Scientist: The target is acireductone dioxygenase, from Euteleostomi, and the binder is a minibinder of 81 residues. Here are the two starting sequences.

Target: MKGTRLELNADNYENDPELQKIREEKGYSYMDIITIHPDKLPDYENKVKMFYEEHLHLDDEIRYILDGSSYFDVRGKDDRWIRIAVSKGDLITLPAGIYHRFTVDESNYTKAMRLFVGEPVWKAYNRPADDFDIRKAYVNSLSCS

Starting binder: MTPAEIEALAAEKGLRYFMLIDLDDEPPTYYIRLREPGAERPRRIEIEEGLQPDDPRFDAVVRRAFREFLAAARERARRRQ

Computed backbone of the complex, before any changes:
């Protein structure tokens, strides 16, 4: 598993120099904010179902939790489901080509900043999706450590 | 102990904390990863097999893991001096 996780102070995320440094260093020029809550997200039930389908993206998935908490499940060693508990202040990166899914916890609430290099491409490819070059590159990276 | 309470304990002790759960175990296996200040990689601590967060023993196990981790971290820092 090749993801990363950092902790930042989300109380003043709009003016956080640590966040600005990360965005400059990584080239995260795009950001938006999604609030996942039954009363805030249009079409909540269908979107949550869609997020929980196992998939990969062709780009890194970068999420910075501004409030609340949730789970990111990733395929780890021996294809085991590893659940990552995230909460306010966590900046998590899932590498391009990793199979994963997202789910809410008992709070049914998380507010997250989505980061991207350049114009975002949110397209998800449900498993099986092993023929993408980025998937093959991800798998190869696990053996090179 | 709730995730928020565990995180508060970690902050009080100057540690970075996060939890991973192996969902393919029955019941699921809970892991704590702790990182001392300045360390590149977290050290993984397995919560006792099968112990779930709602078990009354969970609190004590987490606190012991933090205490033992801190003691080891202080010893590592002393050897580097």
């Amino acid at each position: 598993m090749k993801g990363t996780r950092l902790e930042l102070n989300a109380d003043n995320y709009e003016n956080d120099p640590e966040l600005q440094k990360i965005r400059e260093e990584k080239g995260y020029s795009y950001m938006d904010i999604i609030t996942i809550h039954p009363d805030k997200l249009p079409d909540y039930e269908n979107k949550v179902k869609m997020f929980y389908e196992e998939h990969l993206h062709l780009d890194d998935e970068i999420r910075y939790i501004l409030d609340g908490s949730s789970y990111f499940d990733v395929r780890g060693k021996d294809d085991r489901w590893i659940r990552i508990a995230v909460s306010k202040g966590d900046l998590i990166t899932l590498p391009a080509g990793i199979y994963h899914r997202f789910t809410v916890d008992e709070s049914n609430y998380t507010k997250a900043m989505r980061l991207f290099v350049g114009e975002p491409v949110w397209k998800a490819y449900n498993r099986p999706a092993d023929d993408f070059d980025i998937r093959k590159a991800y798998v190869n990276s696990l053996s090179c450590s | 102990m709730t995730p928020a309470e565990i995180e508060a304990l970690a902050a009080e002790k100057g540690l970075r904390y996060f939890m991973l759960i192996d969902l393919d175990d029955e019941p699921p296996t809970y892991y704590i990863r702790l990182r001392e200040p300045g360390a590149e990689r977290p050290r993984r601590i397995e919560i006792e097999e099968g112990l779930q967060p709602d078990d009354p023993r969970f609190d004590a196990v987490v606190r012991r893991a933090f205490r033992e981790f801190l003691a080891a971290a202080r010893e590592r820092a002393r050897r580097r001096q």

Colleague: Keep in mind that nothing here is measured: the structures are modelled, and a computer model judges from them how binding changes.

Scientist: The first trial is p.Phe18Leu/p.Pro42Ala/p.Val61Ala. Phe18, on the binder's first strand, packs against the target's Arg5; Pro42, in a loop, and Val61, on the second helix, touch nothing on the target. Up, down, or flat?

Colleague: Up, by prediction, so the triple mutant becomes the parent sequence. Leu18 still packs on Arg5 and now also reaches the target's Ile84, a nonpolar match that may help. Ala42 and Ala61 remain without contacts, and the trial can't divide the credit among the three.

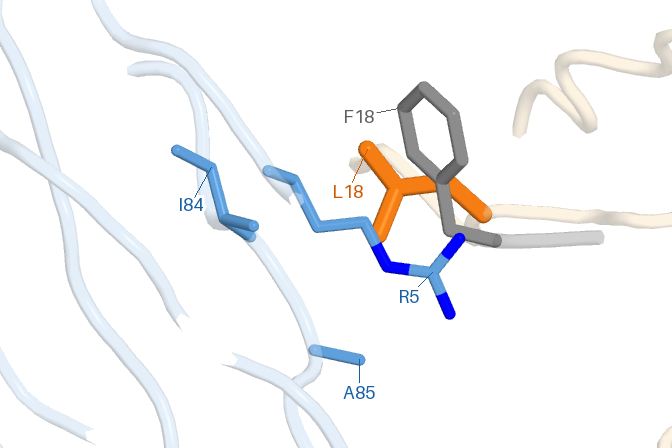
Close-up of p.Phe18Leu near target residues Arg5, Ile84 and Ala85, with the old side chain gray, the new one orange and the target blue. The close-ups each come from a single predicted structure, whose polar contacts are dashed; the text counts only contacts that most of the models share.

Scientist: Next is p.Arg16Asp/p.Met19Ala/p.Ile21Ala, all on the first strand. Arg16 forms a salt bridge with the target's Glu7, Met19 pairs backbone to backbone with Ala85, and Ile21 does the same with Arg83 while packing on it. Is this a poorer binder than the parent sequence?

Colleague: Yes, a far poorer one in the model, so the parent stays. Both alanines keep their backbone hydrogen bonds, but Asp16 touches nothing, probably because its negative charge doesn't suit Glu7. The whole binder also shifts, and Leu18 and Leu20 lose packing on Ile84 and Ile82.

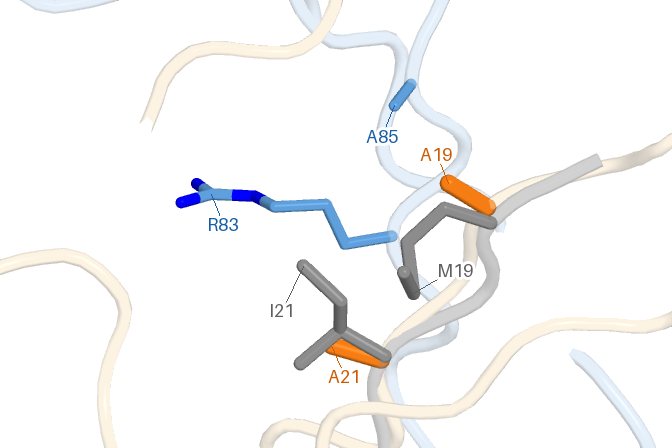
Close-up of p.Ile21Ala and p.Met19Ala with target residues Arg83 and Ala85.

Scientist: Now p.Leu20Asp/p.Leu23Gln. Leu20 packs on the target's Ile82 and Ile84. Leu23, in the loop after the strand, packs on Trp81 and Arg83 and shares a backbone hydrogen bond with Trp81. Any binding penalty?

Colleague: Yes, a large predicted one, and the parent is unchanged. The model finds no dependable placement for this variant, so there are no new contacts to read. A likely reason is that a charged Asp20 would sit poorly against two isoleucines.

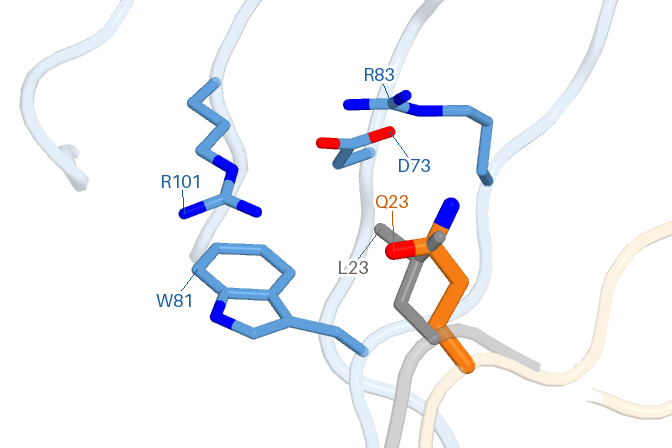
Close-up of p.Leu23Gln, laid onto the earlier design's pose, with target residues Asp73, Trp81, Arg83 and Arg101.

Scientist: Then p.Arg16Tyr/p.Asp25Gly. Arg16 has its salt bridge with the target's Glu7, and Asp25, in the loop, has one with Arg80. Does the pair of mutations hurt binding?

Colleague: No, predicted binding is essentially unchanged, and the parent sequence is kept. Tyr16 still packs on Glu7 without the salt bridge, and Gly25 hardly meets Arg80. Perhaps neither salt bridge is worth much here, though a gain at one position could be hiding a loss at the other.

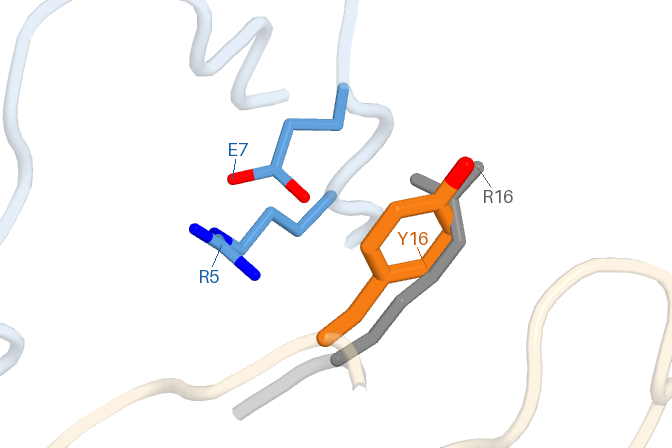
Close-up of p.Arg16Tyr with target residues Arg5 and Glu7.

Scientist: The next trial is p.Glu36Leu/p.Asp59Ala. Glu36 is in a loop and Asp59 on the second helix, and neither touches the target. Does this affect how the binder binds?

Colleague: It seems to: predicted binding improves, and the double mutant becomes the parent sequence. Leu36 and Ala59 make no target contacts either, so the interface doesn't explain the gain. Both mutations remove a negative charge, but which one matters, and how, stays open.

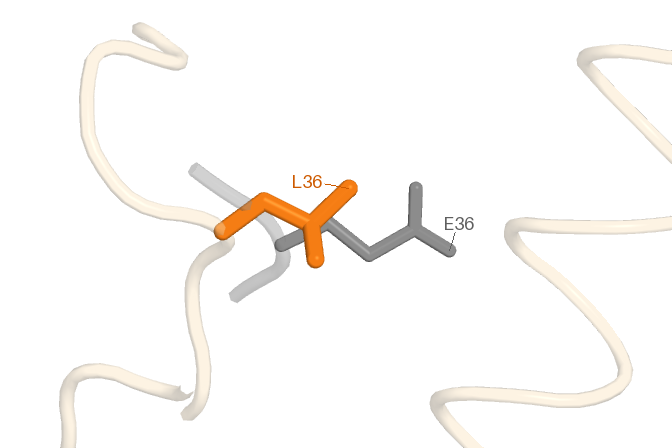
Close-up of p.Glu36Leu, where no target residue is close enough to be drawn.

Scientist: Now p.Leu18Tyr/p.Ile21Thr/p.Asp24Leu. Leu18 packs on the target's Arg5 and Ile84, Ile21 packs on and pairs with Arg83, and the loop residue Asp24 packs on Arg80 and hydrogen-bonds to the backbone of Trp81. Up, down, or flat?

Colleague: Down, and by a wide margin in the prediction; the parent stands. The model can't place the variant reliably. One plausible contribution is that Leu24 has no polar group to replace Asp24's hydrogen bond, but the three mutations aren't separated.

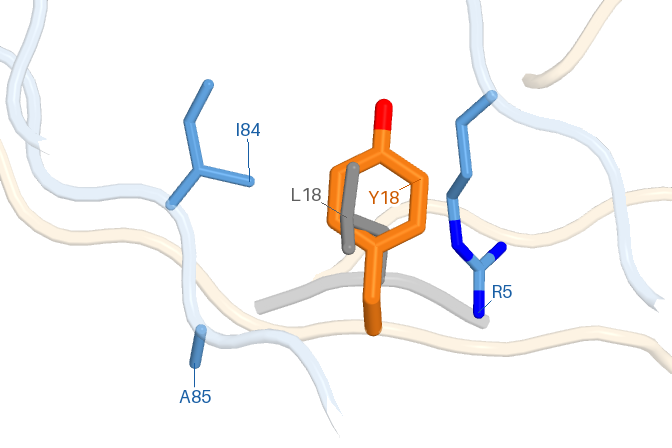
Close-up of p.Leu18Tyr, laid onto the earlier design's pose, with target residues Arg5, Ile84 and Ala85.

Scientist: Next, p.Arg16His/p.Asp22Glu. Arg16 bridges to the target's Glu7; Asp22, at the end of the strand, bridges to Arg80 and packs on Ile82. Is the variant a poorer binder than the parent sequence?

Colleague: Yes, much poorer by prediction, so the parent is retained. No trustworthy pose comes out. Glu22 keeps the negative charge, so charge alone doesn't account for the drop; its extra length may fit less well, or His16 may be at fault.

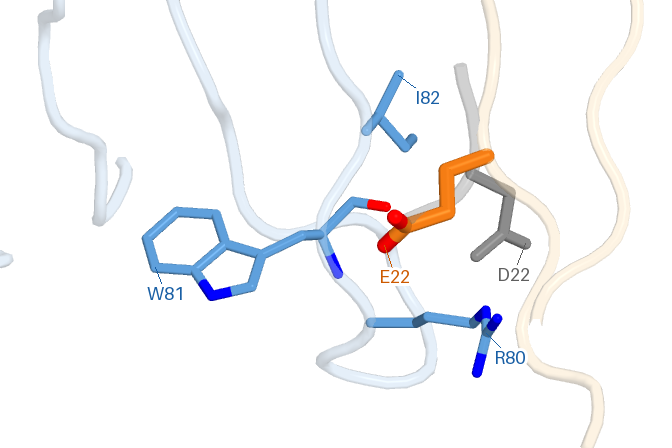
Close-up of p.Asp22Glu with target residues Arg80, Trp81 and Ile82.

Scientist: What about p.Ile21Phe/p.Leu23Ile? Ile21 packs on the target's Arg83 and Leu23 on Trp81 and Arg83, each with a backbone hydrogen bond, to Arg83 and Trp81 respectively. Any penalty?

Colleague: Yes, a heavy one is predicted, and the parent doesn't change. Yet the contacts look intact: both backbone bonds persist, Ile23 packs as Leu23 did, and Phe21 adds Tyr71. The contact list doesn't explain the loss; the bulk of Phe21 or the altered shape of Ile23 may be awkward there.

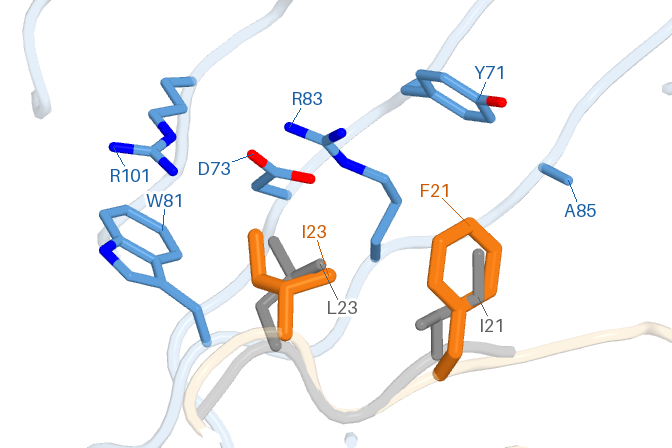
Close-up of p.Leu23Ile and p.Ile21Phe with target residues Tyr71, Asp73, Trp81, Arg83, Ala85 and Arg101.

Scientist: Now p.Leu20Glu/p.Asp24Leu. Leu20 packs on the target's Ile82 and Ile84, while Asp24 packs on Arg80 and hydrogen-bonds to Trp81's backbone. Does this hurt binding?

Colleague: Yes, severely, according to the model, and the parent sequence stays in place. Again there is no settled pose. The swap probably misplaces polarity twice, with a charge facing isoleucines and a greasy side chain where a hydrogen bond was.

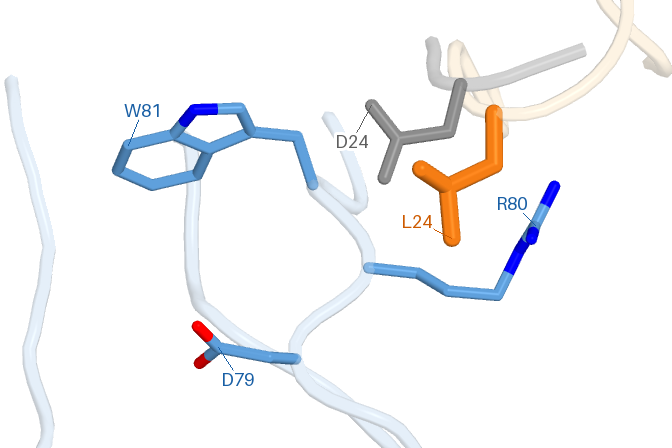
Close-up of p.Asp24Leu, laid onto the earlier design's pose, with target residues Asp79, Arg80 and Trp81.

Scientist: Next is p.Leu18Val/p.Leu23Ala/p.Asp24Ser. Leu18 packs on the target's Arg5 and Ile84, Leu23 on Trp81 and Arg83, and Asp24 on Arg80, with its hydrogen bond to Trp81's backbone. Does it affect binding?

Colleague: It seems to: predicted binding weakens greatly, and the parent is kept. The variant has no reliable pose. All three side chains are smaller than those they replace, so lost packing is a reasonable guess, with no way to say which loss counts most.

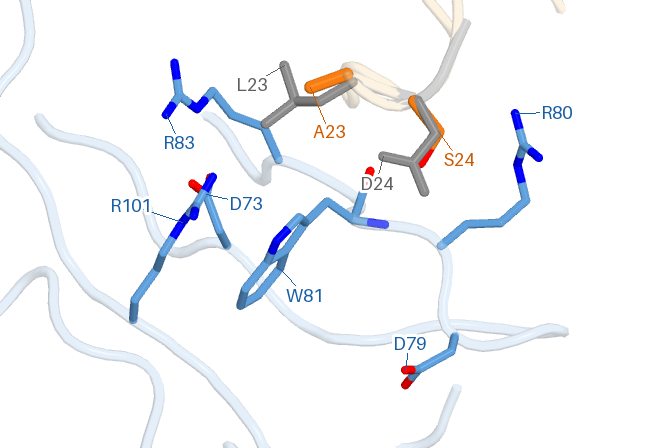
Close-up of p.Leu23Ala and p.Asp24Ser, laid onto the earlier design's pose, with target residues Asp73, Asp79, Arg80, Trp81, Arg83 and Arg101.

Scientist: Then p.Arg16Ser/p.Leu20Asn. Arg16 has the salt bridge with the target's Glu7, and Leu20 packs on Ile82 and Ile84. Up, down, or flat?

Colleague: Down, far down in the prediction, with no change of parent. Ser16 only grazes Arg5 and Glu7, Asn20 keeps Ile82 but loses Ile84, and the binder shifts. Polar Asn20 is likely a poor partner for this nonpolar patch.

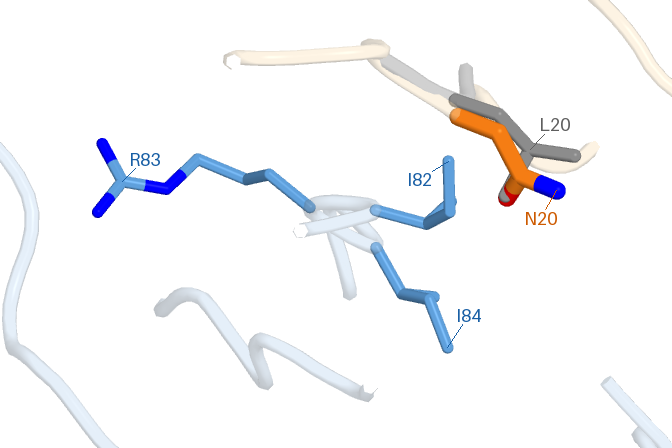
Close-up of p.Leu20Asn with target residues Ile82, Arg83 and Ile84.

Scientist: Now p.Leu18Glu/p.Asp24Glu. Leu18 packs on the target's Arg5 and Ile84; Asp24 packs on Arg80 and hydrogen-bonds to the backbone of Trp81. Is this a poorer binder than the parent sequence?

Colleague: Yes, plainly poorer by prediction, so the parent remains. Glu18 gains a salt bridge with Arg5 but loses Ile84, and Glu24 keeps its old contacts and adds a salt bridge with Arg75. The binder's Tyr17 also loses its backbone hydrogen bond to Arg5. The new charge pairs apparently don't repay what is lost.

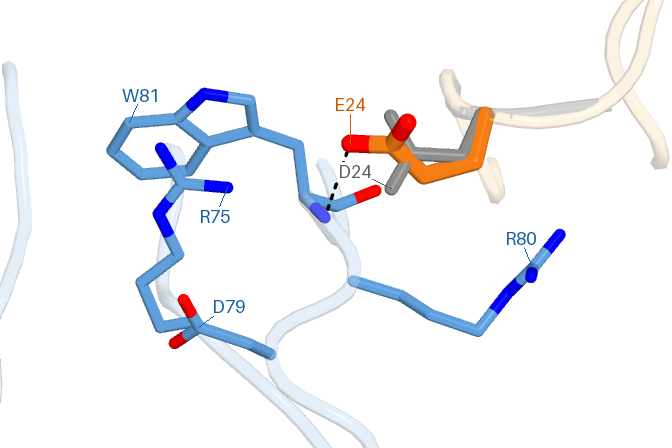
Close-up of p.Asp24Glu with target residues Arg75, Asp79, Arg80 and Trp81.

Scientist: Next, p.Leu23Ile/p.Asp25Pro. Leu23 packs on the target's Trp81 and Arg83 and pairs with Trp81's backbone; Asp25 has the salt bridge with Arg80. Any penalty?

Colleague: Yes, a large predicted one, and the parent holds. Ile23 still packs but loses its backbone bond, and Pro25 touches nothing. Asp24 turns to a salt bridge with Arg80 and gives up Trp81's backbone. Since Ile23 keeps its backbone bond when paired with Phe21, stiff Pro25 may be what disturbs the loop.

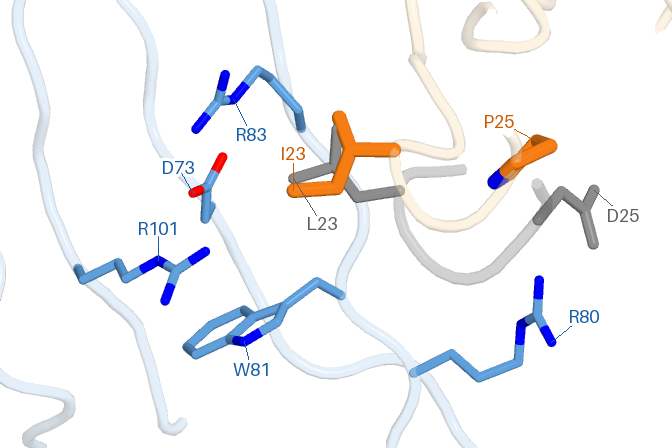
Close-up of p.Leu23Ile and p.Asp25Pro with target residues Asp73, Arg80, Trp81, Arg83 and Arg101.

Scientist: What of p.Asp22Tyr/p.Asp24His? Asp22 bridges to the target's Arg80 and packs on Ile82; Asp24 packs on Arg80 and hydrogen-bonds to Trp81's backbone. Does it hurt binding?

Colleague: Yes, it is predicted to hurt badly, and the parent sequence is unchanged. No pose can be relied on. Two negative charges beside Arg80 disappear at once, which probably costs attraction.

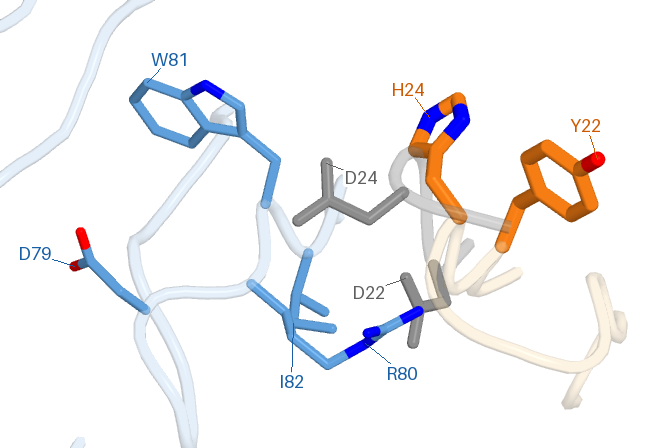
Close-up of p.Asp22Tyr and p.Asp24His, laid onto the earlier design's pose, with target residues Asp79, Arg80, Trp81 and Ile82.

Scientist: Now p.Arg16Asp/p.Asp22Trp. Arg16 bridges to the target's Glu7, and Asp22 to Arg80, with packing on Ile82. Does this change binding?

Colleague: It seems to: the model has binding weakening sharply, and the parent stays. Asp16 makes no contact. Trp22 packs on both Arg80 and Ile82, but it can't form a salt bridge. Losing both charge pairs together is a likely factor.

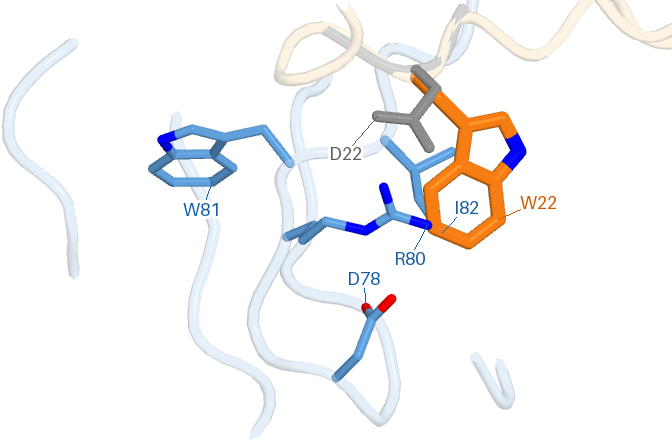
Close-up of p.Asp22Trp with target residues Asp78, Arg80, Trp81 and Ile82.

Scientist: Then p.Leu20Arg/p.Leu23Pro/p.Leu51Ile. Leu20 packs on the target's Ile82 and Ile84, Leu23 packs on Trp81 and Arg83 and pairs with Trp81's backbone, and Leu51, in a loop, touches nothing. Up, down, or flat?

Colleague: Down, steeply, in the prediction; the parent is kept. The pose is unreliable. Arg20 would bring a charge to the isoleucines, a likely mismatch, though Pro23 may do harm of its own.

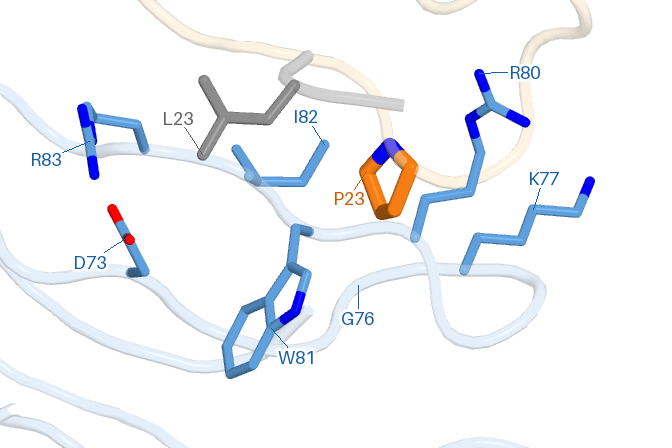
Close-up of p.Leu23Pro, laid onto the earlier design's pose, with target residues Asp73, Gly76, Lys77, Arg80, Trp81, Ile82 and Arg83.

Scientist: Next, p.Ile21Glu/p.Leu23Glu. Ile21 packs on the target's Arg83, and Leu23 on Trp81 and Arg83; both make backbone hydrogen bonds. Is the variant a poorer binder than the parent sequence?

Colleague: Yes, far poorer as modelled, and the parent stands. There is no dependable pose. Nearby Arg83 might seem to welcome an acid, but two charges replacing two nonpolar side chains probably cost more than they return.

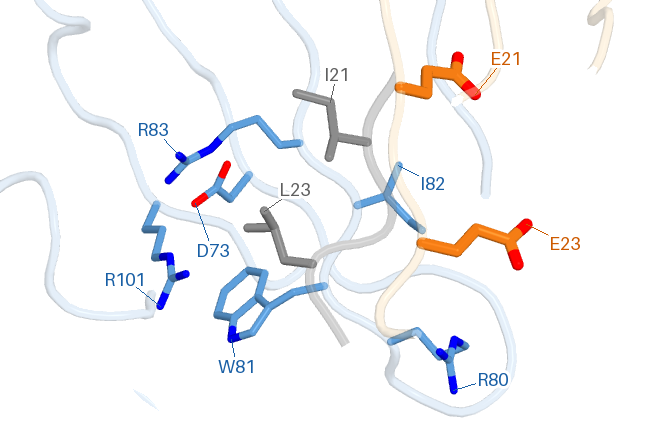
Close-up of p.Leu23Glu and p.Ile21Glu, laid onto the earlier design's pose, with target residues Asp73, Arg80, Trp81, Ile82, Arg83 and Arg101.

Scientist: Now p.Glu7Gly/p.Leu20Asn. The binder's Glu7, on the first helix, only brushes the target's Ser87, while Leu20 packs on Ile82 and Ile84. Any penalty?

Colleague: Yes, a severe one is predicted, so the parent sequence carries on. Gly7 touches nothing, Asn20 keeps only Ile82, and Leu18 loses Ile84. With so little contact at Glu7, the polar Asn20 is the likelier culprit, though not a proven one.

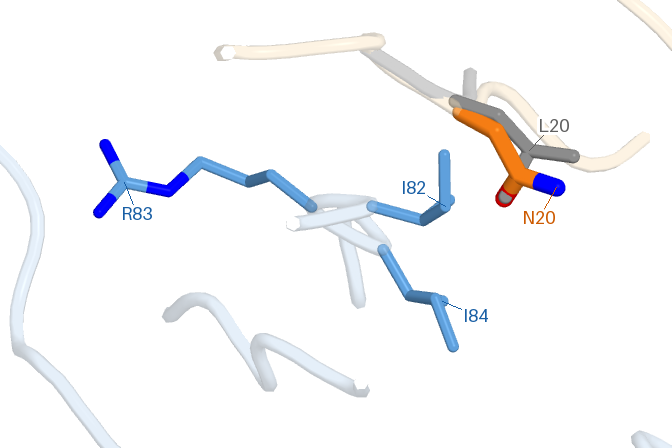
Close-up of p.Leu20Asn with target residues Ile82, Arg83 and Ile84.

Scientist: And p.Leu15Val/p.Arg33Glu? Leu15 is in the loop before the first strand and Arg33 is on the second strand; neither touches the target. Does it hurt binding?

Colleague: No, it helps, by prediction, and the double mutant becomes the parent sequence. Val15 and Glu33 make no contacts, but the binder's Arg35 gains a hydrogen bond to the backbone of the target's Arg5. That may contribute; which mutation brings it about is unclear.

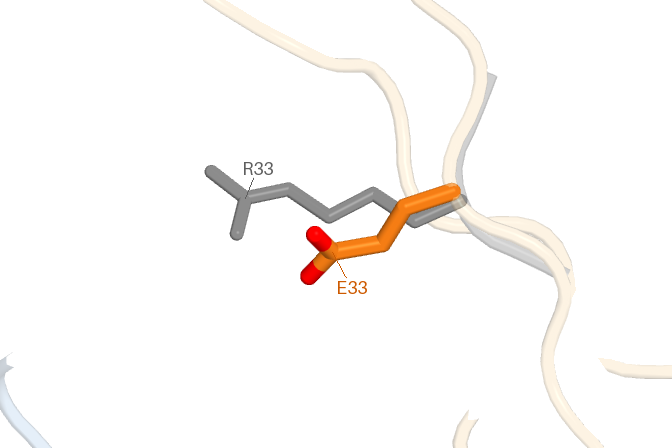
Close-up of p.Arg33Glu, where no target residue is close enough to be drawn.

Scientist: So which sequence is the overall best?

Colleague: This last parent sequence, predicted to bind far better than the starting binder. It carries Val15, Leu18, Glu33, Leu36, Ala42, Ala59 and Ala61.

Final binder: MTPAEIEALAAEKGVRYLMLIDLDDEPPTYYIELRLPGAERARRIEIEEGLQPDDPRFAAAVRRAFREFLAAARERARRRQ

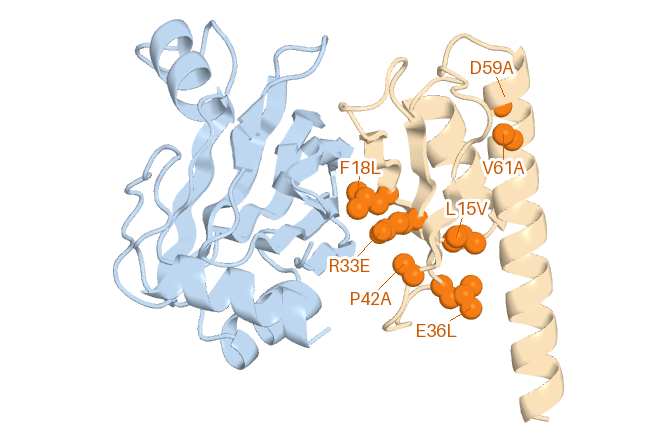
The whole final complex, target pale blue and binder pale orange, with the side chains that differ from the start as orange spheres.

Scientist: What does this target want from a binder?

Colleague: The predictions favor a first strand and following loop, residues 16 to 25, that pair with the target's own strand around Trp81 to Ala85. Leucine suits position 20 best: Asp, Glu, Asn and Arg there all come with large predicted losses, always alongside another mutation. Leucine is also favored at 18, facing Arg5 and Ile84, and at 23, against Trp81 and Arg83, while 21 favors isoleucine. Even nonpolar substitutes at these three sit in losing combinations.

Scientist: And the charged positions?

Colleague: Keep aspartate at 22 and 24, near Arg80; every replacement tried there belongs to a losing trial, including glutamate. Arg16 and Asp25 look more tolerant, since Tyr16 with Gly25 costs nothing in the prediction, but avoid an acid at 16, facing Glu7, and be wary of proline at 25. Don't trade nonpolar packing for a new salt bridge. Away from the interface, some mutations bring predicted gains that contacts mostly don't explain, so those positions merit testing too, one mutation at a time.